Designing a Helical Minibinder Against a YbaB/EbfC Family Protein

The target is a YbaB/EbfC family DNA-binding protein from Mycobacteriales, and the sequence used here may be only one domain of it. The site poses a mixed chemical problem. A loop carrying Thr25, Leu27 and Pro28 runs into a strand, Leu29 to Val33, and beside them lies a helix that shows Pro42, Ala46, Ile49, Val50 and Cys53. These surfaces are largely greasy and reward side chains that bury well. Around them sit charged groups, Glu43, Arg54 and Lys61, and the strand's backbone has polar groups of its own that can take part in hydrogen bonds. A binder has to cover the greasy parts without leaving the polar ones unsatisfied.

Target sequence: MTEPAHFAGAAVSRSGLISVETTETGLPLSISVDPSELGRDPEQLARDIVRLCRQAANRAKLMRRAALTEVGVGEDIMKRLGLPTADAVALQEAAEEDEIGYDPGSWLRTAYE

The starting binder is an 81-residue helical minibinder. From its third helix, Asp44, Phe48 and Val51 reach the target's Leu27, Pro28 and the start of the strand. From its fourth helix, Ala64, Tyr67, Ile68, Ala71, Leu72 and Leu75 line up along the target's helix, while Tyr76, Glu78 and Gln79 reach Thr25, Leu27, Arg54 and Lys61.

Starting design: MSEMIKILRRFYDRLEESDDDDEVFEEIEEEIESADMSEEEYEDAQAFLNVMAKLAKKIDSKEAFLYILKALIDLYAEQQQ

Folding the sequences together gives this model.
């Protein structure tokens, strides 16, 4: 069966100036913060880092889900293991993006980019 | 509460109290090595400590570092349901 000790996920801030890699539990394996970010309000920087670590953890769980799917594990077991679906992760990431002050609004998700 | 979470919270408390950050990092390394935890927990704790040590050298403000450290410990604890 799949035997990796744990999966790693990654996330990068919108500006590209903060990047993280974590385990499925959100423990950071690496954190990179550009010097320009170090002048920010420390509470806001910490919130950004935590948000990215949560995103990375969820992405690591998606990798675990994909591995289990590949070996035939069913949805019932994945649900019991607490592995989020890709749709659930995407929804959470979109909600967190609204929190950082960009509002794509459903009306104006036009296409846009 | 897992042994690792207890250790990490002591690390935060000790770091907040101390003026000698290197001493506190040394203390936590010894505590992790002697703790009764699984091999996976030990490896995760070592990786976390390494990341935090590097971050501490990058962030000039101890206040900013402590806020980040607390937030990451809380995130980890939240995931340990």
């Amino acid at each position: 069966m799949t035997e990796p000790a744990h999966f790693a996920g990654a996330a990068v801030s919108r500006s590209g100036l903060i990047s993280v890699e974590t385990t499925e539990t959100g423990l950071p394996l690496s954190i990179s913060v550009d010097p320009s970010e170090l002048g920010r309000d420390p509470e806001q920087l910490a919130r950004d880092i935590v948000r990215l670590c949560r995103q990375a953890a969820n992405r690591a769980k998606l990798m675990r889900r994909a591995a289990l799917t590949e070996v035939g594990v069913g949805e019932d077991i994945m649900k019991r293991l607490g592995l989020p679906t890709a749709d659930a992760v995407a929804l959470q990431e979109a909600a967190e993006e609204d929190e950082i002050g960009y509002d794509p609004g459903s009306w104006l998700r036009t296409a846009y980019e | 509460m897992s042994e690792m979470i207890k250790i990490l919270r002591r690390f935060y408390d000790r770091l907040e109290e101390s003026d000698d950050d290197d001493e506190v990092f040394e203390e936590i390394e010894e505590e992790i090595e002697s703790a009764d935890m699984s091999e996976e927990e030990y490896e995760d704790a070592q990786a976390f400590l390494n990341v935090m040590a590097k971050l501490a050298k990058k962030i000039d403000s101890k206040e900013a570092f402590l806020y980040i450290l607390k937030a990451l410990i809380d995130l980890y604890a939240e995931q340990q349901q």

Every structure and every outcome below is computed, not measured, so whether any of these designs binds in reality is unknown. Each candidate is compared with the current lead, the best design so far, and replaces it only if it is predicted to be better.

The opening candidate carries Y76Q, on the binder's fourth helix. In the starting design Tyr76 rests against the target's Thr25 and Leu27. The predicted verdict is an equivalent binder, so the starting design remains the current lead. Gln76 keeps its contact with Leu27 and adds hydrogen bonds to Thr25 and to the backbone of Leu27. Perhaps these polar gains make up for the aromatic bulk that is lost.

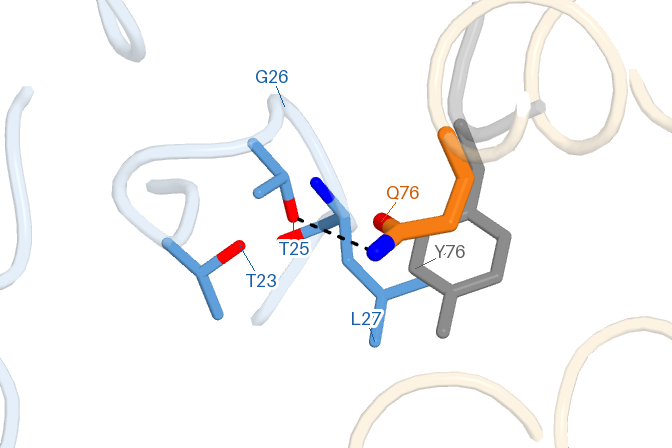
Close-up of Y76Q, with the old side chain in gray, the new one in orange, and the target's Thr23, Thr25, Gly26 and Leu27 in blue. Each close-up shows one of several predicted models, with close polar atoms joined by dashes; a bond that most other predictions lack is treated as absent in the text.

The next candidate is D44I + I59H. Asp44, on the third helix, lies against the target's Leu27, and Ile59, in the loop after that helix, just grazes Leu38. With both mutations present, binding is predicted to be greatly diminished, and the current lead stays. Neither new side chain is placed with confidence, so the model offers no contacts to reason from, and the pair alone cannot say which mutation does the damage.

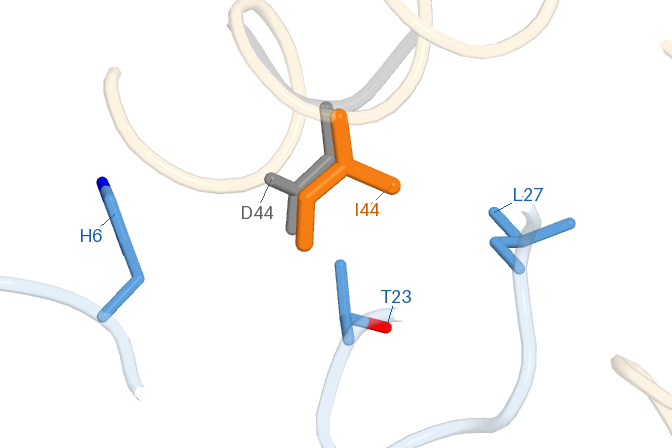
Close-up of D44I beside the target's His6, Thr23 and Leu27.

L72H changes a leucine in the middle of the fourth helix, where it sits against the target's Pro28 and Cys53. For this candidate, predicted affinity falls relative to the current lead, which is kept. His72 still touches Pro28 and Cys53, but its neighbors rearrange: Tyr67 trades Glu43 for Arg47, Leu75 loses Cys53, and Ser61 picks up Pro42. A likely reason is that histidine is more polar than leucine and suits a greasy pocket less well.

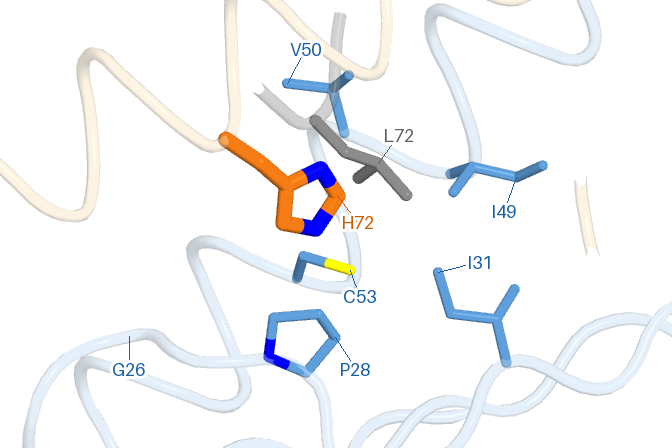
Close-up of L72H, with the target's Gly26, Pro28, Ile31, Ile49, Val50 and Cys53.

V51L + L55A alters two positions on the third helix. Val51 covers the target's Pro28, Leu29, Ser30 and Ile31, and Leu55 lightly brushes Val33. The predicted effect on target engagement is a large reduction, and the current lead does not change. Neither new residue has a trustworthy position in the model. The two mutations shift bulk in opposite directions, one adding and one removing, and nothing here separates their effects.

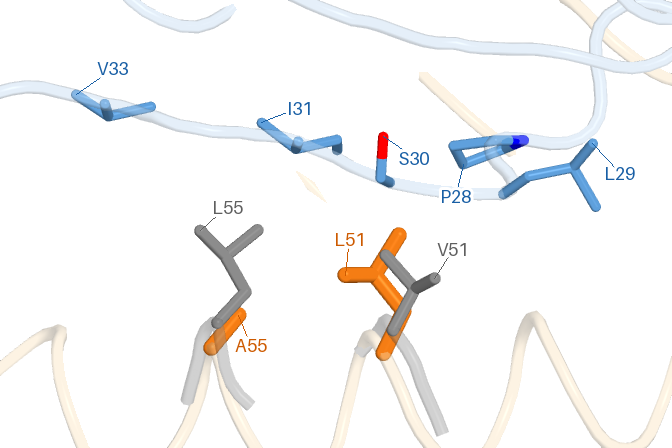
Close-up of V51L + L55A facing the target's Pro28, Leu29, Ser30, Ile31 and Val33.

I59D returns to the loop position, where Ile59 makes slight contact with the target's Leu38. The predicted verdict is an impaired binder, so this mutation is not carried forward. Asp59 holds no steady contact with the target, although elsewhere the binder's Asp44 gains a hydrogen bond to the target's His6. A negative charge is probably a poor substitute for a greasy side chain next to leucine.

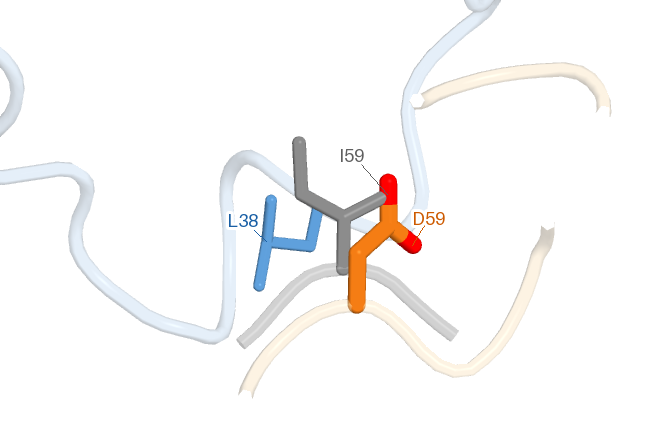
Close-up of I59D and the target's Leu38.

K58Q sits one residue earlier, at the end of the third helix, where Lys58 only skims the target's Val33 and Leu38. With this mutation, binding is predicted to be enhanced, and K58Q becomes part of the current lead. The side chain of Gln58 now hydrogen-bonds to the backbone of Ile31 and Val33, and Glu63 comes to rest on Pro42. The likely gain is that an uncharged polar side chain satisfies the strand's backbone where lysine made little use of it.

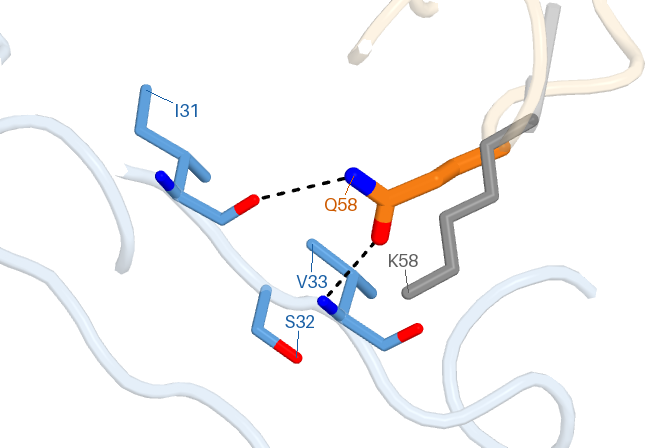
Close-up of K58Q at the target's Ile31, Ser32 and Val33.

L72K goes back to the middle of the fourth helix. In the current lead, Leu72 touches the target's Cys53. Predicted affinity falls steeply relative to the current lead, which stays in place. Lys72 has no reliably modelled position. Even so, the result agrees with that of histidine at the same place, and a full positive charge is probably a still worse match for greasy surroundings.

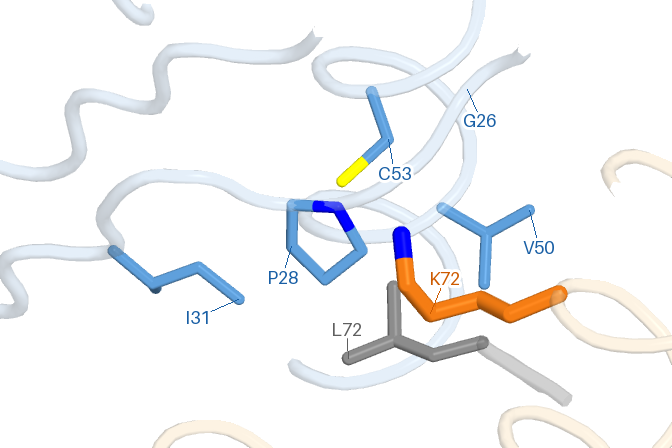
Close-up of L72K, with the target's Gly26, Pro28, Ile31, Val50 and Cys53.

Q79M lies near the end of the fourth helix, where Gln79 touches the target's Thr25 and hydrogen-bonds to Lys61. The predicted effect on target engagement is an improvement, and Q79M joins K58Q in the current lead. Met79 gives up the bond to Lys61 but covers both Thr25 and Ala57. Nearby, Leu72 reaches Ile31, and Gln80 hydrogen-bonds to the backbone of Thr25. The added greasy contact appears to be worth more than the one polar bond.

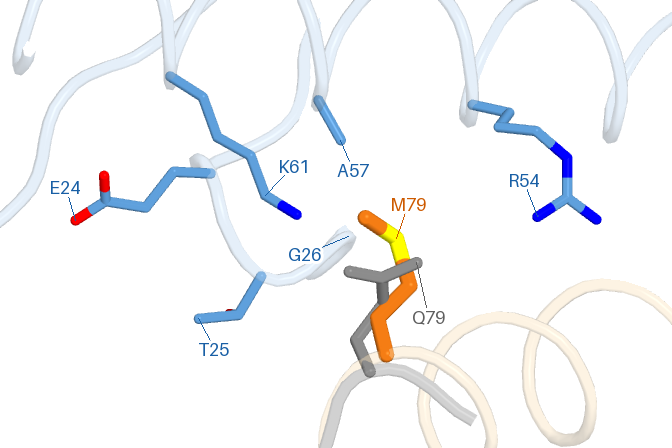
Close-up of Q79M among the target's Glu24, Thr25, Gly26, Arg54, Ala57 and Lys61.

E63K reverses a charge at the start of the fourth helix, where Glu63 leans on the target's Pro42. The predicted verdict is an equivalent binder, and the current lead is unchanged. Lys63 has no steady contact with the target. The contact with Pro42 therefore seems to contribute little.

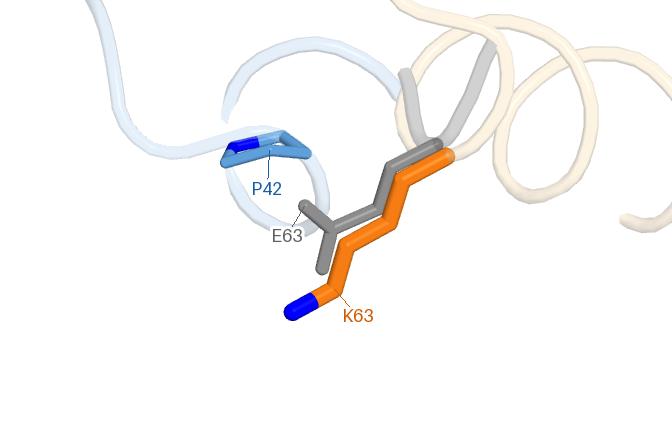
Close-up of E63K and the target's Pro42.

I59L + A71F pairs the loop with the fourth helix. Ile59 now touches the target's Val33, and Ala71 sits on Val50. With both mutations, binding is predicted to be essentially unaffected, so neither is carried forward. Leu59 only grazes Leu38, while Phe71 spreads over Glu43, Ala46, Arg47 and Val50. Meanwhile Leu72 loses Ile31, and Gln80 loses its bond to the backbone of Thr25. The wider aromatic contact may simply be offset by these losses.

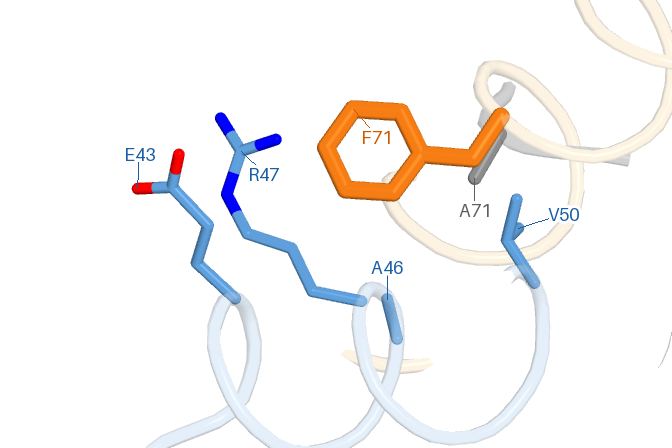
Close-up of A71F, with the target's Glu43, Ala46, Arg47 and Val50.

I68M changes a fourth-helix residue that rests on the target's Ala46 and Ile49. Predicted affinity falls relative to the current lead, which is retained. Met68 touches the same two residues, so the local contacts do not explain the drop. Farther away, Gln58 loses both of its bonds to the strand's backbone and Asp44 leaves Leu27, while Glu40, Ala47 and Val51 gain contacts with His6, Leu29 and Ser30. The longer, more flexible side chain may fit less neatly here.

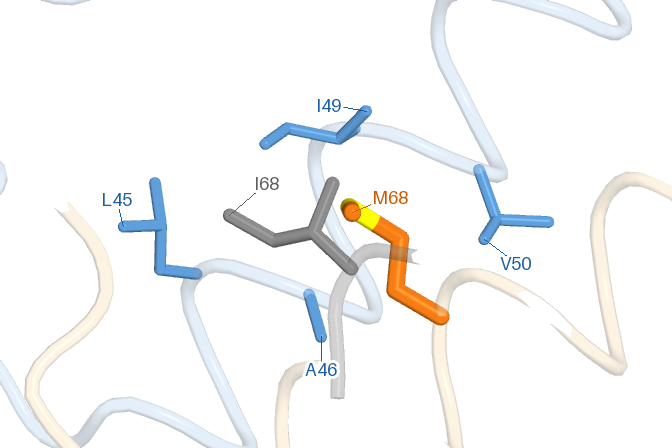
Close-up of I68M against the target's Leu45, Ala46, Ile49 and Val50.

E78I + M79Q changes two neighbors on the fourth helix. Glu78 forms a salt bridge with the target's Arg54, and Met79 covers Thr25 and Ala57. The predicted effect on target engagement is a large reduction, and the current lead stands. Ile78 makes no steady contact, and Gln79 regains its bond to Lys61 while still touching Thr25. Gln58 again loses its backbone bonds, Ile59 leaves Val33, and Tyr67 gains Ala46. M79Q merely undoes an earlier gain, so the size of this drop hints that losing the negative charge opposite Arg54 also costs something.

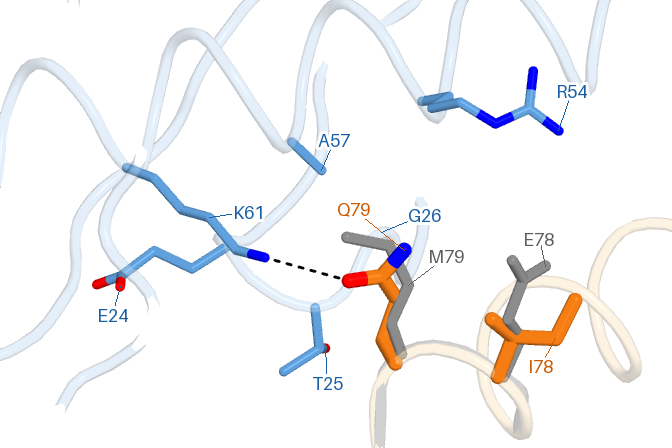
Close-up of E78I + M79Q, with the target's Glu24, Thr25, Gly26, Arg54, Ala57 and Lys61.

I68V trims the residue that lies against the target's Ala46 and Ile49. The predicted verdict is an equivalent binder, so the current lead keeps its isoleucine. Val68 holds both contacts, and in the loop Ile59 swaps Val33 for Leu38. Valine is slightly smaller but just as greasy, which probably explains why it is tolerated.

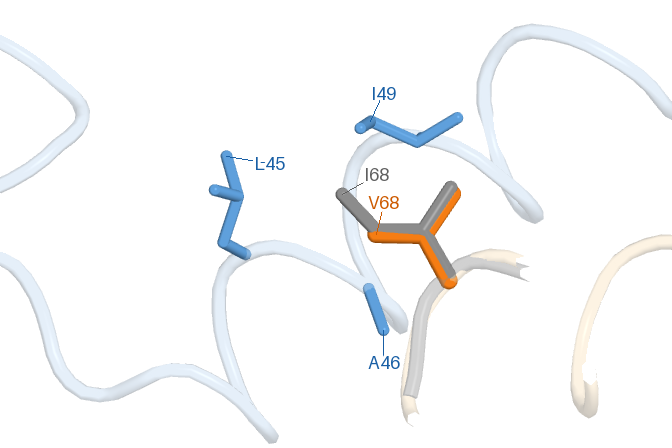
Close-up of I68V at the target's Leu45, Ala46 and Ile49.

F48L + I68V combines that same change with one on the third helix, where Phe48 covers the target's Leu27 and Pro28. With both mutations, binding is predicted to be diminished, and neither is kept. Leu48 and Val68 touch the same target residues as before, but Ile59 loses Val33, Ala71 loses Val50 and Met79 loses Ala57. Since I68V alone is level, suspicion falls on F48L, perhaps because leucine lacks the broad aromatic face of phenylalanine.

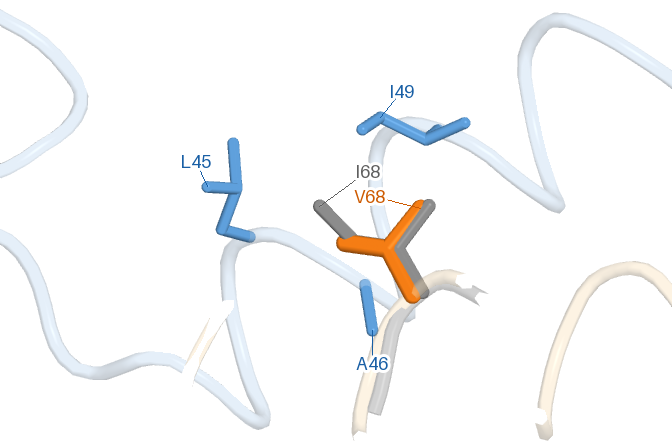
Close-up of I68V, here in the F48L + I68V candidate, with the target's Leu45, Ala46 and Ile49.

F48A + M79S shortens two side chains: Phe48, on Leu27 and Pro28, and Met79, on Thr25 and Ala57. Predicted affinity stays level with the current lead, which is not replaced. Ala48 still touches Leu27 and Pro28, and Ser79 keeps only Thr25. The whole pose shifts: Glu40 contacts and hydrogen-bonds to His6, Val51 gains Ser30, Asp44 leaves Leu27, and Gln58 loses its backbone bonds. The contacts do not explain why so much loss costs so little, and the result tempers any claim that Phe48 is essential.

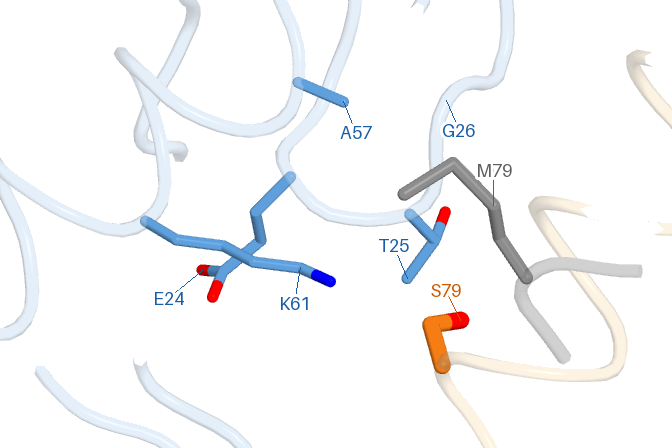
Close-up of M79S near the target's Glu24, Thr25, Gly26, Ala57 and Lys61.

A71R places a long, charged side chain where Ala71 sits on the target's Val50. The predicted effect on target engagement is a reduction, and the current lead remains. Arg71 still touches Val50, and Val51, Tyr67 and Leu72 gain Ser30, Ala46 and Pro28. Against that, Asp44 loses Leu27 and Gln58 loses both backbone bonds. A positive charge is probably unwelcome beside valine.

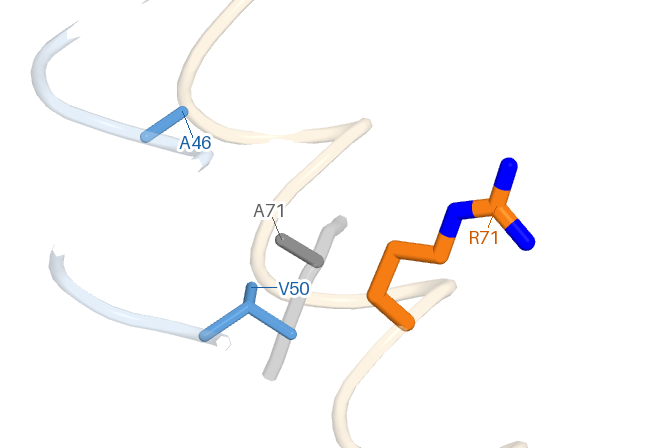
Close-up of A71R and the target's Ala46 and Val50.

Y67V + L75F changes two more fourth-helix positions. Tyr67 touches the target's Pro42 and Glu43, and Leu75 sits among Val50, Cys53 and Arg54. The predicted verdict is an improved binder, and both mutations enter the current lead. Val67 keeps Pro42 and Glu43, while Phe75 keeps its three contacts and adds Gly26, which Tyr76 now touches too. Ala71 loses Val50 and Met79 loses Ala57. The larger aromatic ring at 75 may help by covering more surface, but the two mutations are never tested apart.

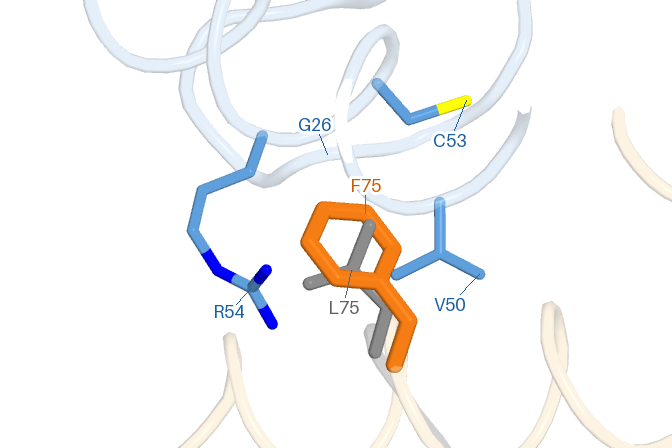
Close-up of L75F, with the target's Gly26, Val50, Cys53 and Arg54.

This candidate is the overall best. It carries K58Q, Q79M, Y67V and L75F, and is predicted to be far better than the starting design.

Final design: MSEMIKILRRFYDRLEESDDDDEVFEEIEEEIESADMSEEEYEDAQAFLNVMAKLAKQIDSKEAFLVILKALIDFYAEMQQ

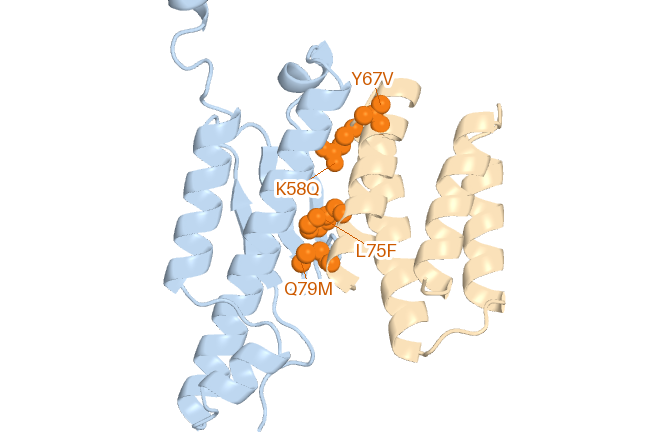
The whole final complex, with the target in pale blue, the binder in pale orange, and the side chains that differ from the start as orange spheres.

What does this target want from a binder? The predictions favor a greasy core along the fourth helix. Position 72 asks for leucine, since histidine and lysine both do worse. Position 68, over Ala46 and Ile49, accepts isoleucine or valine but not methionine. Position 71 does well with small alanine and poorly with arginine; phenylalanine is tolerated there, though only seen alongside I59L. Phenylalanine at 75, over Gly26, Val50, Cys53 and Arg54, is favored together with valine at 67, with the credit unassigned.

On the third helix, Val51 and Leu55 cover the strand, and changing both at once is costly. Position 48 suits a greasy side chain over Leu27 and Pro28, but the evidence for phenylalanine itself is mixed. At 58, an uncharged side chain that can hydrogen-bond to the strand's backbone is favored over lysine, although losing those bonds does not always lower the prediction. In the loop, position 59 should avoid aspartate.

Toward the end of the fourth helix, methionine at 79 is favored over glutamine, and Glu78 is worth keeping opposite Arg54, though its loss was only seen in a pair. Positions 63 and 76 look more forgiving. Above all, the predictions advise against putting charge into the greasy center, and favor saving polar groups for the strand's backbone and the charged rim.